# Mutating a nanobody against a Cytophagales sigma factor

The target is a sigma-70 family RNA polymerase sigma factor from Cytophagales, or possibly one domain of it: MPKQTPDIHEDESLIRAYQNSGDMQVVGVLFKKYMHLVYGVCLKYFKNKEESQDAVMQIFEKLTDKLQTQEVDNFKSWLYVLSKNHCLMQLRSVKYKNQQVTKDIDSTHVESDLLMHHNDEPLLEEDLQELEKCIEELQNEQKRCIELFYLENRSYKEVEEATNYDLKKVKSYIQNGKRNLKICMEKNSER

The starting binder was a 118-residue nanobody: EVQLQESGGGLVQAGGSLRLSCAASGSVDSISSFGWYRQAPGKQREVVAVIVSEDNAYYVDSVKGRFTISRDNAKNTVYLQMNSLKPEDTAVYYCNVLIRRGTRINEWGKGTLVTVSS

Predicted starting complex, target first:
């Protein structure tokens, strides 16, 4: 059963290897480990699978740029914040464009949406589709706890409140759900 | 505060083997991971392997199946067993250690030259 401490040490080591080398395979391994979190954040804000998949790819691009120079204490939390901020910025950009169209005024924030859409590379799109399938195969209790904990980045207590499962059951469903999701992803990818 | 000493480099014919060692000394109480990197002339330094624990190691695809990273925590030493060596493995190999103890320490060795002749 994986422990939280080994995951933190592994993440730090992969981040450092990326920073020391620029190796895209390393950052890809790190991102694949947490891609379910990113996708869940995007679904929360966009409520649309295609927009969320596009945003996941845009967030990966931002990750590779920002992670080269930043000191990151907790990668999972850092990535959640990066993803949330990306989604909020994109929503604000759409709202601003709608207002600017009605005002017909020059010049300020149009570029960010266009650059994000044009620069997307679907390197992980197949993995994202596999993730969706694997989440749907989880047992109901595991699926719900995984969605809340990993996709929406809620604490154990928040999952307990949302599901009314006691804390021991929440932890068990999350651990078992994570294991089953990993097994499913490995089978579908042929390794 | 942490010193790294590599050894085991040298000249070897293609298909041969070498074992690199890197001993860490000084303030080594909380070594998080060891890594091996290499830099060929005129190229950027690249990761070769990183080890967190005996069961948790990362390898770049070009060395998978040929190289094995291992660590001896009692000696604070990391090893790189390099088998089936190819001329493209020729590089200066650097040891790296990441220590987490209140502050993060990312330290490098001075490097050891590996030359693989055809």
């Amino acid at each position: 059963m994986p422990k939280q401490t080994p995951d933190i040490h592994e993440d730090e080591s992969l981040i450092r290897a990326y920073q020391n080398s620029g190796d895209m395979q390393v950052v890809g391994v790190l991102f694949k480990k947490y891609m379910h979190l990113v996708y869940g954040v995007c679904l929360k804000y966009f409520k649309n699978k295609e927009e969320s998949q596009d945003a996941v790819m845009q967030i990966f691009e931002k990750l590779t740029d920002k992670l080269q120079t930043q000191e990151v204490d907790n990668f999972k939390s850092w990535l959640y914040v990066l993803s949330k901020n990306h989604c909020l910025m994109q929503l604000r950009s759409v709202k601003y464009k709608n207002q600017q169209v009605t005002k017909d005024i020059d010049s300020t924030h149009v570029e960010s949406d266009l650059l994000m859409h044009h620069n997307d590379e679907p390197l992980l799109e197949e993995d994202l589709q596999e993730l969706e399938k694997c989440i749907e195969e989880l047992q109901n209790e595991q699926k719900r706890c995984i969605e809340l904990f990993y996709l929406e980045n809620r604490s154990y207590k928040e999952v307990e409140e949302a599901t009314n499962y006691d804390l021991k059951k929440v932890k068990s469903y999350i651990q078992n759900g994570k294991r089953n999701l990993k097994i499913c992803m490995e089978k579908n990818s042929e390794r | 505060e942490v010193q790294l000493q590599e050894s085991g480099g040298g000249l070897v014919q293609a298909g041969g083997s070498l074992r690199l060692s890197c001993a860490a000394s000084g303030s080594v109480d909380s070594i998080s991971s060891f890594g091996w990197y290499r830099q060929a002339p005129g190229k950027q330094r690249e990761v070769v392997a990183v080890i967190v624990s005996e069961d948790n190691a990362y390898y770049v695809d070009s060395v998978k199946g040929r190289f094995t990273i291992s660590r001896d925590n009692a000696k604070n030493t990391v090893y790189l067993q390099m088998n089936s060596l190819k001329p493209e493995d020729t590089a200066v190999y650097y040891c790296n250690v990441l220590i987490r103890r209140g502050t993060r320490i990312n330290e490098w060795g001075k490097g050891t030259l590996v030359t693989v002749s055809s």

The site was a mostly helical stretch near the target's N-terminus, from about H9 to V29. It offered charged residues (E10, E12, R16), neutral polar ones (S13, N20, Q25) and hydrophobic ones (L14, V26, V29). The nanobody met it with its CDR loops and part of its framework. Residues are numbered sequentially along each chain, without an antibody numbering scheme.

All structures and outcomes here are model predictions, and experiments might show different effects on binding. Each variant was built on and compared with the best design so far, called the reference.

## S32→H

The binder's S32, in CDR1, only grazed the target's H9, E12 and S13. With histidine there, the variant ranked lower. It could not be placed on the target with confidence, so no contacts explained the drop.

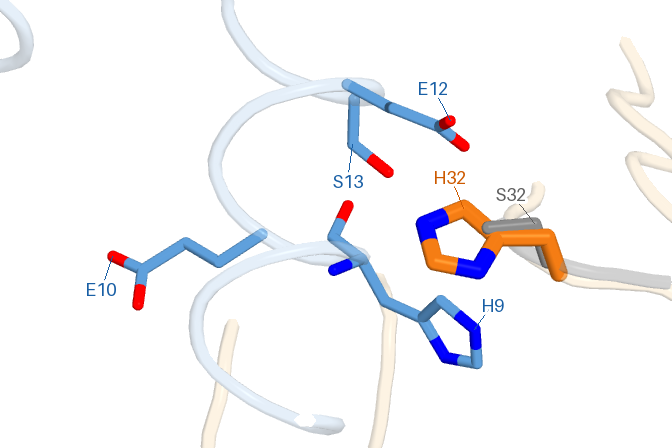
S32→H overlaid on the reference pose, with the old side chain in gray, the new one in orange and target H9, E10, E12 and S13 in blue. In every panel, a dashed line is a polar contact in that particular model; a bond that most other predictions lack is treated as absent in the text.

## R104→H

In CDR3, R104 formed salt bridges with the target's E12, E71 and D73. Its histidine replacement ranked lower and had no reliable pose. A short, mostly uncharged polar ring may have given up those bridges without offering anything in return.

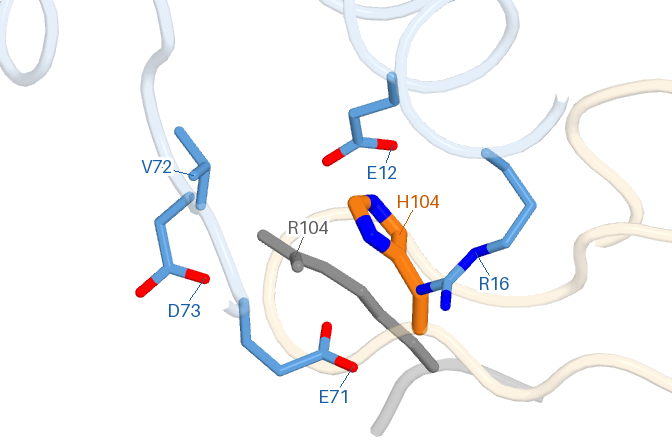
R104→H overlaid on the reference pose, with target E12, R16, E71, V72 and D73.

## V52→P and Y58→F

Both mutations fell in CDR2, where V52 brushed the target's H9, E10 and S13, and Y58 rested on its L14 and V26. The pair ranked higher and became the reference.

P52 packed against target E10 and S13, while F58 kept the tyrosine's partners and added V29. The binder's D61 lost a hydrogen bond to target Q25. Removing a hydroxyl could suit such a hydrophobic patch, but this variant alone could not assign the credit.

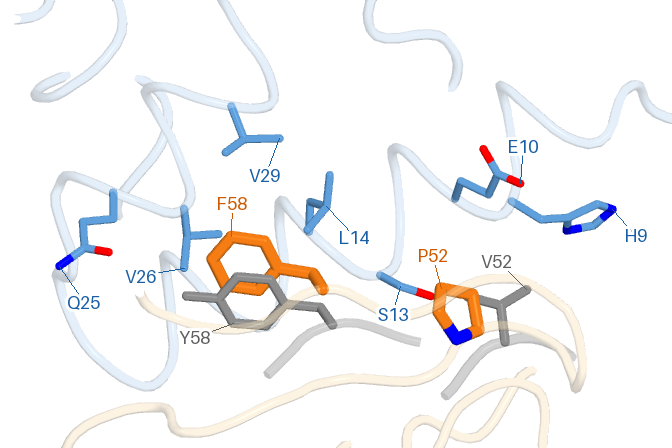
Y58→F and V52→P, with target H9, E10, S13, L14, Q25, V26 and V29.

## S33→H

The CDR1 residue S33 was hydrogen-bonded to the target's S13. Histidine in its place ranked lower.

The ring leaned on S13 without making the bond. The binder's Y37 gained contact with target A17, but its R104 and N106 stopped packing on target E12 and R16, respectively. The larger side chain may have nudged the nanobody out of position.

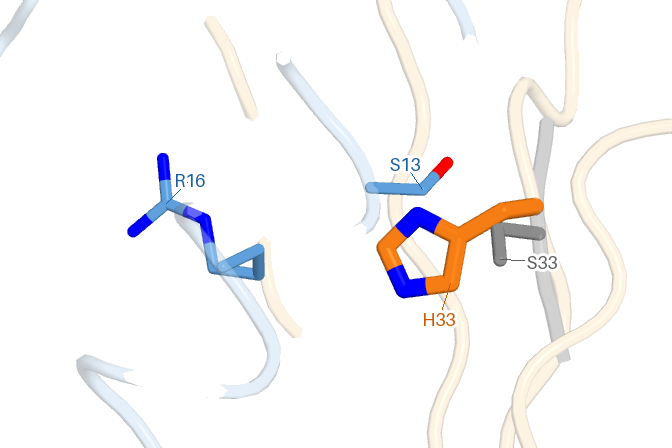
S33→H, with target S13 and R16.

## N96→Y and L98→W

This variant put large aromatics into CDR3. N96 had made only glancing contact with the target's N20, and L98 had packed on its E12 and R16. The result ranked far lower, with no trustworthy binding mode. Crowding was plausible, though either mutation could have been responsible.

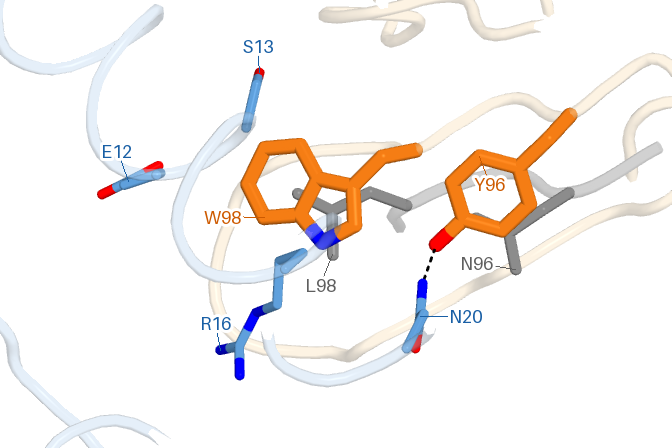
L98→W and N96→Y, with target E12, S13, R16 and N20.

## S33→D

Here aspartate replaced the binder's S33, the hydrogen-bond partner of target S13. It ranked below the reference.

D33 kept the bond and also packed on S13, while the binder's Y37 and V47 both reached target A17. These contacts did not explain the loss. One possibility is that a negative charge was unwelcome near the target's acidic residues.

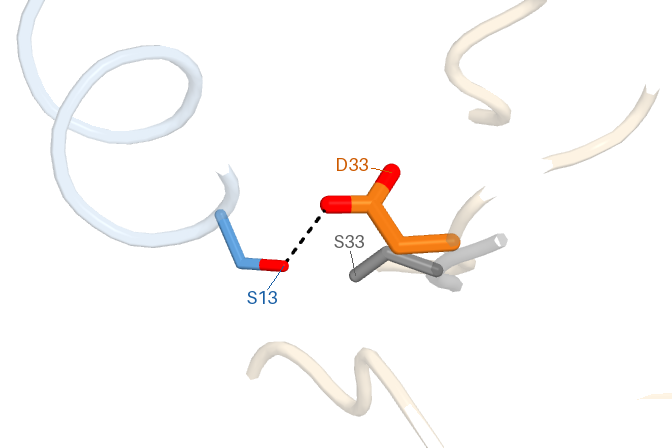
S33→D, with target S13.

## N96→L

The binder's N96, at the fringe of target N20, became leucine. The variant ranked far lower, and its placement was uncertain. Leucine is close to asparagine in size, so the polar amide may have mattered, perhaps for the shape of CDR3.

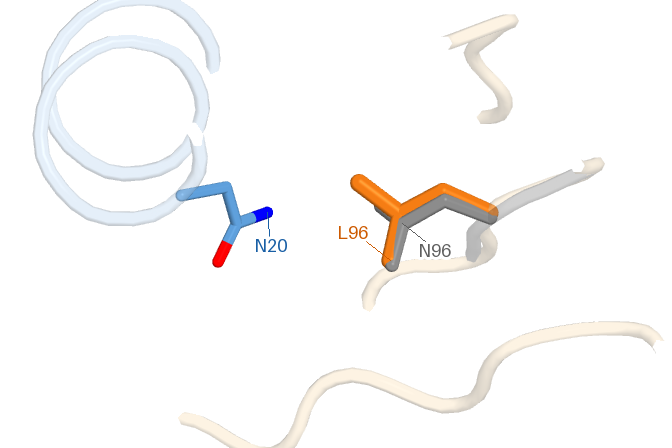
N96→L overlaid on the reference pose, with target N20.

## P52→V

This mutation restored the binder's original valine in place of the proline that packed on target E10 and S13. The ranking was about the same, and the reference kept P52.

V52 again sat loosely beside target H9, E10 and S13. Since this variant still carried F58, the earlier gain probably came mainly from Y58→F.

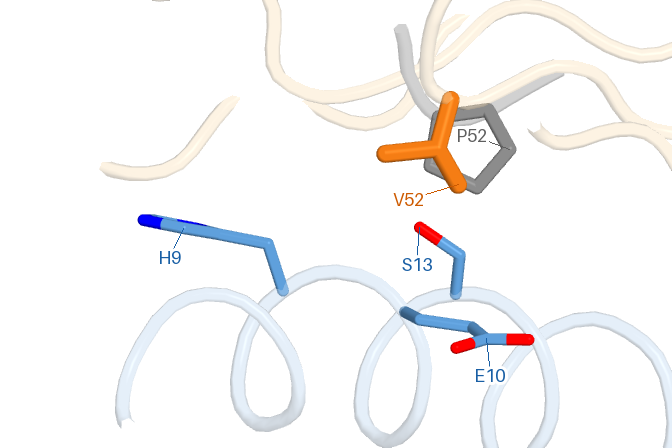
P52→V, with target H9, E10 and S13.

## V50→Y and R100→E

V50, in CDR2, lay just within reach of the target's A17. R100, in CDR3, packed on target E12 and formed a salt bridge with it. Together, the mutations ranked far lower.

No dependable pose emerged. Glutamate could have repelled E12, and tyrosine could have been too bulky beside A17, but the two effects were not separated.

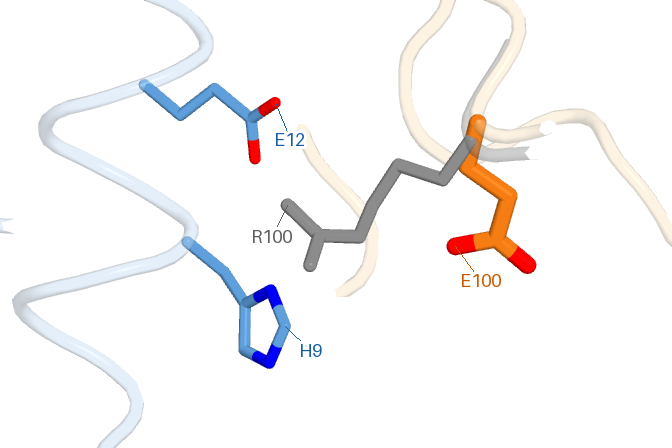
R100→E overlaid on the reference pose, with target H9 and E12.

## N96→Y

Tyrosine now replaced the binder's N96, the light contact with target N20, while L98 stayed in place. Far lower was where this variant ranked, with no convincing fit to the target.

N96→Y was therefore enough to account for the drop it had shared with L98→W, leaving the tryptophan's effect unknown. The results with both leucine and tyrosine suggested a need for a small polar residue here.

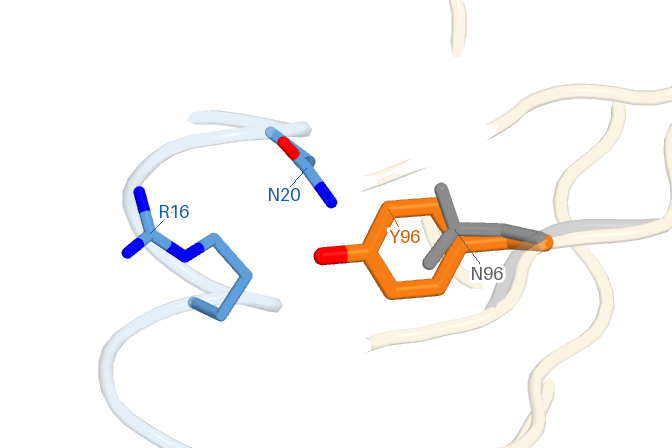
N96→Y overlaid on the reference pose, with target R16 and N20.

## N106→G

N106, in CDR3, packed on the target's R16 and hydrogen-bonded to its N20. Cutting it back to glycine gave a variant that ranked far lower and could not be positioned reliably. Glycine has no side chain to make those contacts, and it may also have loosened the loop.

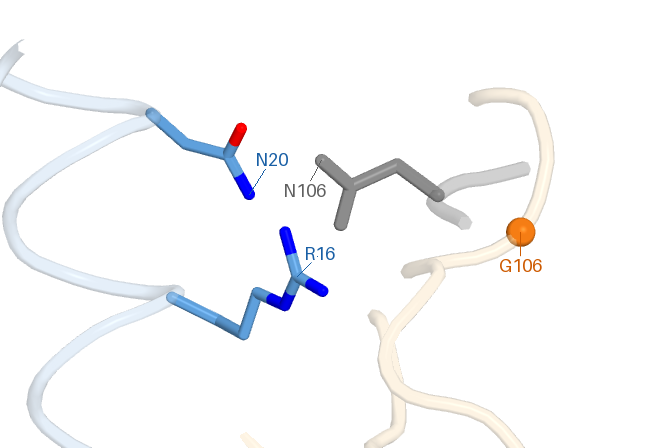
N106→G, with target R16 and N20.

## S33→A

Alanine removed the hydroxyl from the binder's S33, the residue bonded to target S13. This ranked far lower, and the predicted complex was too uncertain to read.

Alanine is small and neutral, so the missing hydrogen bond was the likeliest cause. Taken with histidine and aspartate, it suggested that this position needed to be small, uncharged and able to hydrogen-bond.

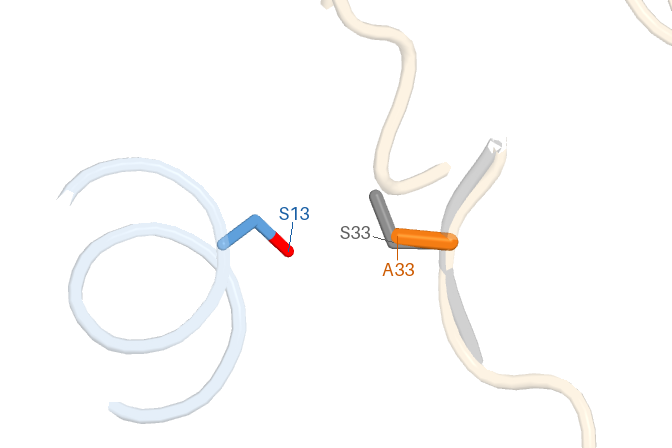
S33→A overlaid on the reference pose, with target S13.

## R100→K

Lysine kept the positive charge of the binder's R100, which had been paired with target E12. The variant ranked roughly level with the reference, which retained arginine.

K100 made no salt bridge and merely skimmed target H9. That particular bridge therefore seemed dispensable, although a positive charge nearby might still have helped.

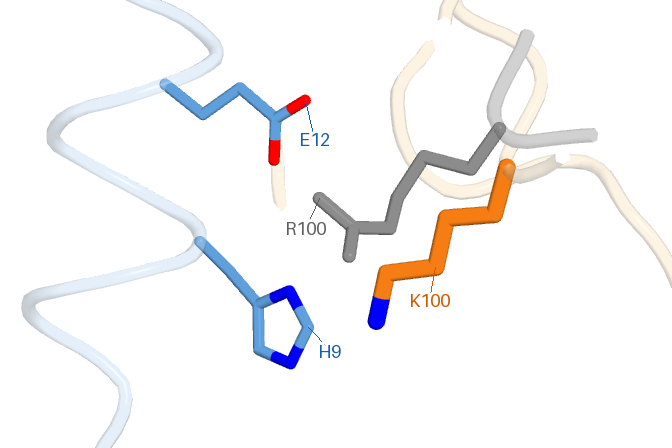
R100→K, with target H9 and E12.

## F58→M and N106→Y

The binder's F58 covered target L14, V26 and V29, while its N106 engaged target R16 and N20. Changing both produced a design that ranked far lower and had no well-defined pose. Methionine gave up a flat ring and tyrosine replaced a compact amide, so either could have disrupted the fit.

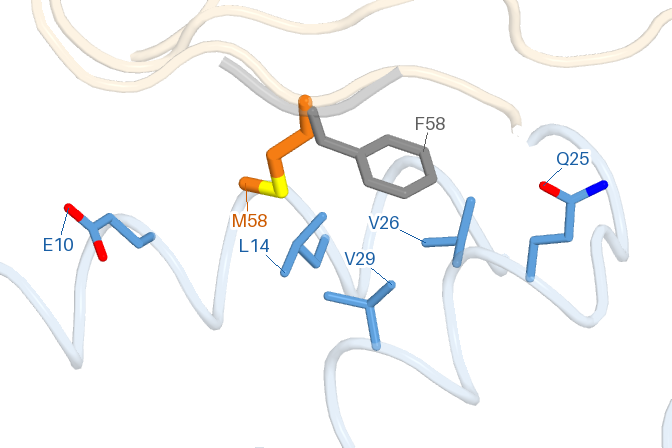
F58→M overlaid on the reference pose, with target E10, L14, Q25, V26 and V29.

## F58→T

Threonine replaced the binder's phenylalanine over target L14, V26 and V29. The variant ranked far lower, and where it would sit was unclear. A short, partly polar side chain probably could not cover the patch that phenylalanine and tyrosine had both reached.

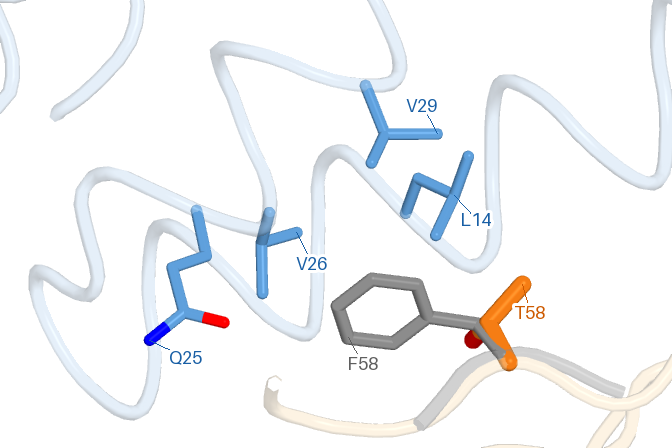
F58→T overlaid on the reference pose, with target L14, Q25, V26 and V29.

## R104→L

In the reference, the binder's R104 packed on target E12 and formed salt bridges with E12 and D73. Leucine ranked higher and was carried forward.

L104 packed on target E12 and R16, and its backbone hydrogen-bonded to R16. Meanwhile, the binder's L98 lost its packing on E12, and its N106 came away from R16. Charged side chains have hydrocarbon stems, and leucine may have suited these better than arginine or the histidine tried earlier. Exposed salt bridges often contribute little, because water competes for both partners.

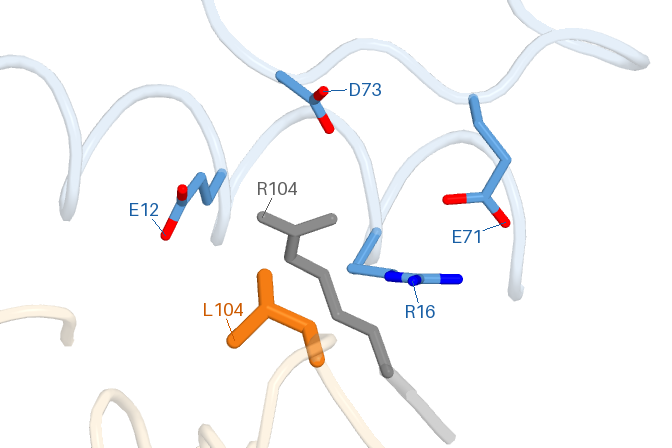
R104→L, with target E12, R16, E71 and D73.

## S32→H with P52, F58 and L104

Histidine was tried again at the binder's S32, which by now had only a faint contact with target H9. This time the variant ranked far higher and became the reference.

H32 hydrogen-bonded to target H9, E12 and S13, made a backbone hydrogen bond with H9, and packed on H9 and S13. The binder's P52 also gained a backbone bond to H9, and its V60 settled against target Q25.

A ring that can both donate and accept hydrogen bonds seemed well matched to this polar pocket. Yet the same mutation had ranked lower in the starting design, so its benefit apparently depended on the intervening changes. Removing R104 from around E12 may have made room, but no variant tested that separately.

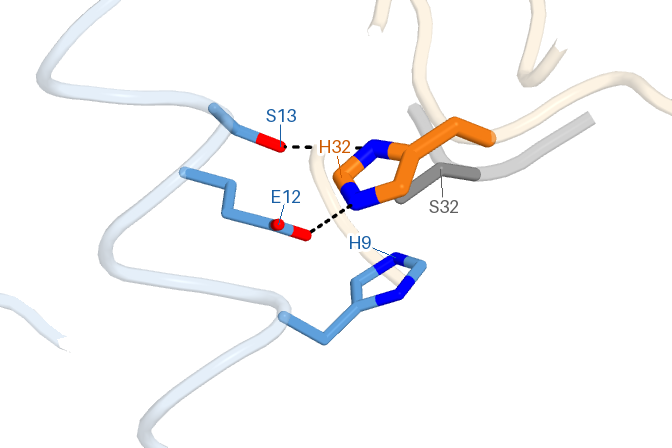
S32→H, with target H9, E12 and S13.

## N106→Q

Glutamine lengthened the binder's N106, hydrogen-bonded to target N20, by one methylene group. It ranked lower, so the asparagine stayed.

Q106 kept the bond and packed on target R16, but the binder's L104 lost its own packing there. The binder's H32 also lost its hydrogen bond to target E12 and its packing on S13. The extra length seemed to disturb contacts well beyond its own position.

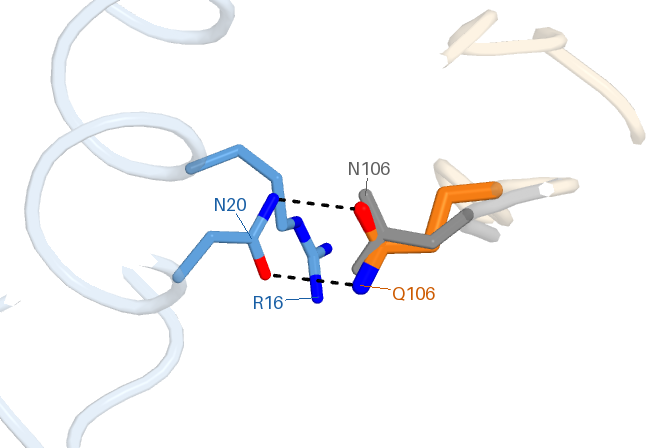
N106→Q, with target R16 and N20.

## The final design

The best design carried S32→H, V52→P, Y58→F and R104→L: EVQLQESGGGLVQAGGSLRLSCAASGSVDSIHSFGWYRQAPGKQREVVAVIPSEDNAFYVDSVKGRFTISRDNAKNTVYLQMNSLKPEDTAVYYCNVLIRRGTLINEWGKGTLVTVSS

It ranked far higher than the start, and its interface was predicted with confidence.

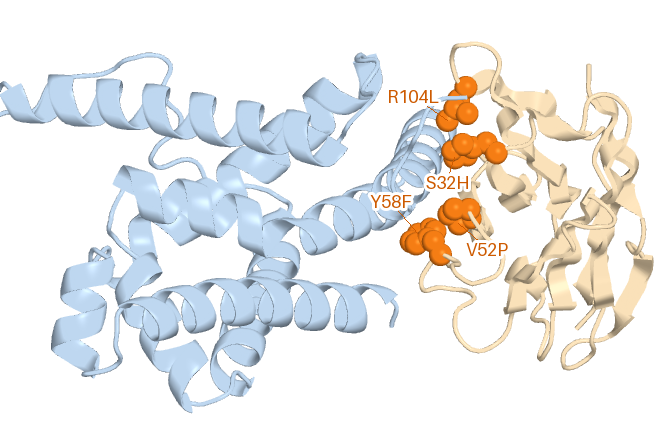
The final complex, with the target in pale blue, the binder in pale orange and the mutated side chains as orange spheres.

## What this target wants

Around target H9, E12 and S13, the predictions favored a hydrogen-bonding pair in CDR1: serine at binder position 33, and histidine at 32 when P52, F58 and L104 were present. Over target L14, V26 and V29, they favored a nonpolar aromatic ring at binder position 58. Position 52 accepted proline or valine.

In CDR3, they favored leucine at 104 against target E12 and R16, and asparagine at 96 and 106 near target N20. Position 100 accepted either arginine or lysine. The framework's Y37 and W108 also met target N20, though neither was mutated.

The predictions argued against enlarging S33, charging it or removing its hydroxyl. They also disfavored leucine or tyrosine at binder position 96, threonine at 58, histidine at 104, and glycine or glutamine at 106. Despite the target's acidic residues, the modelled gains came with close packing and well-placed hydrogen bonds, even where salt bridges were given up.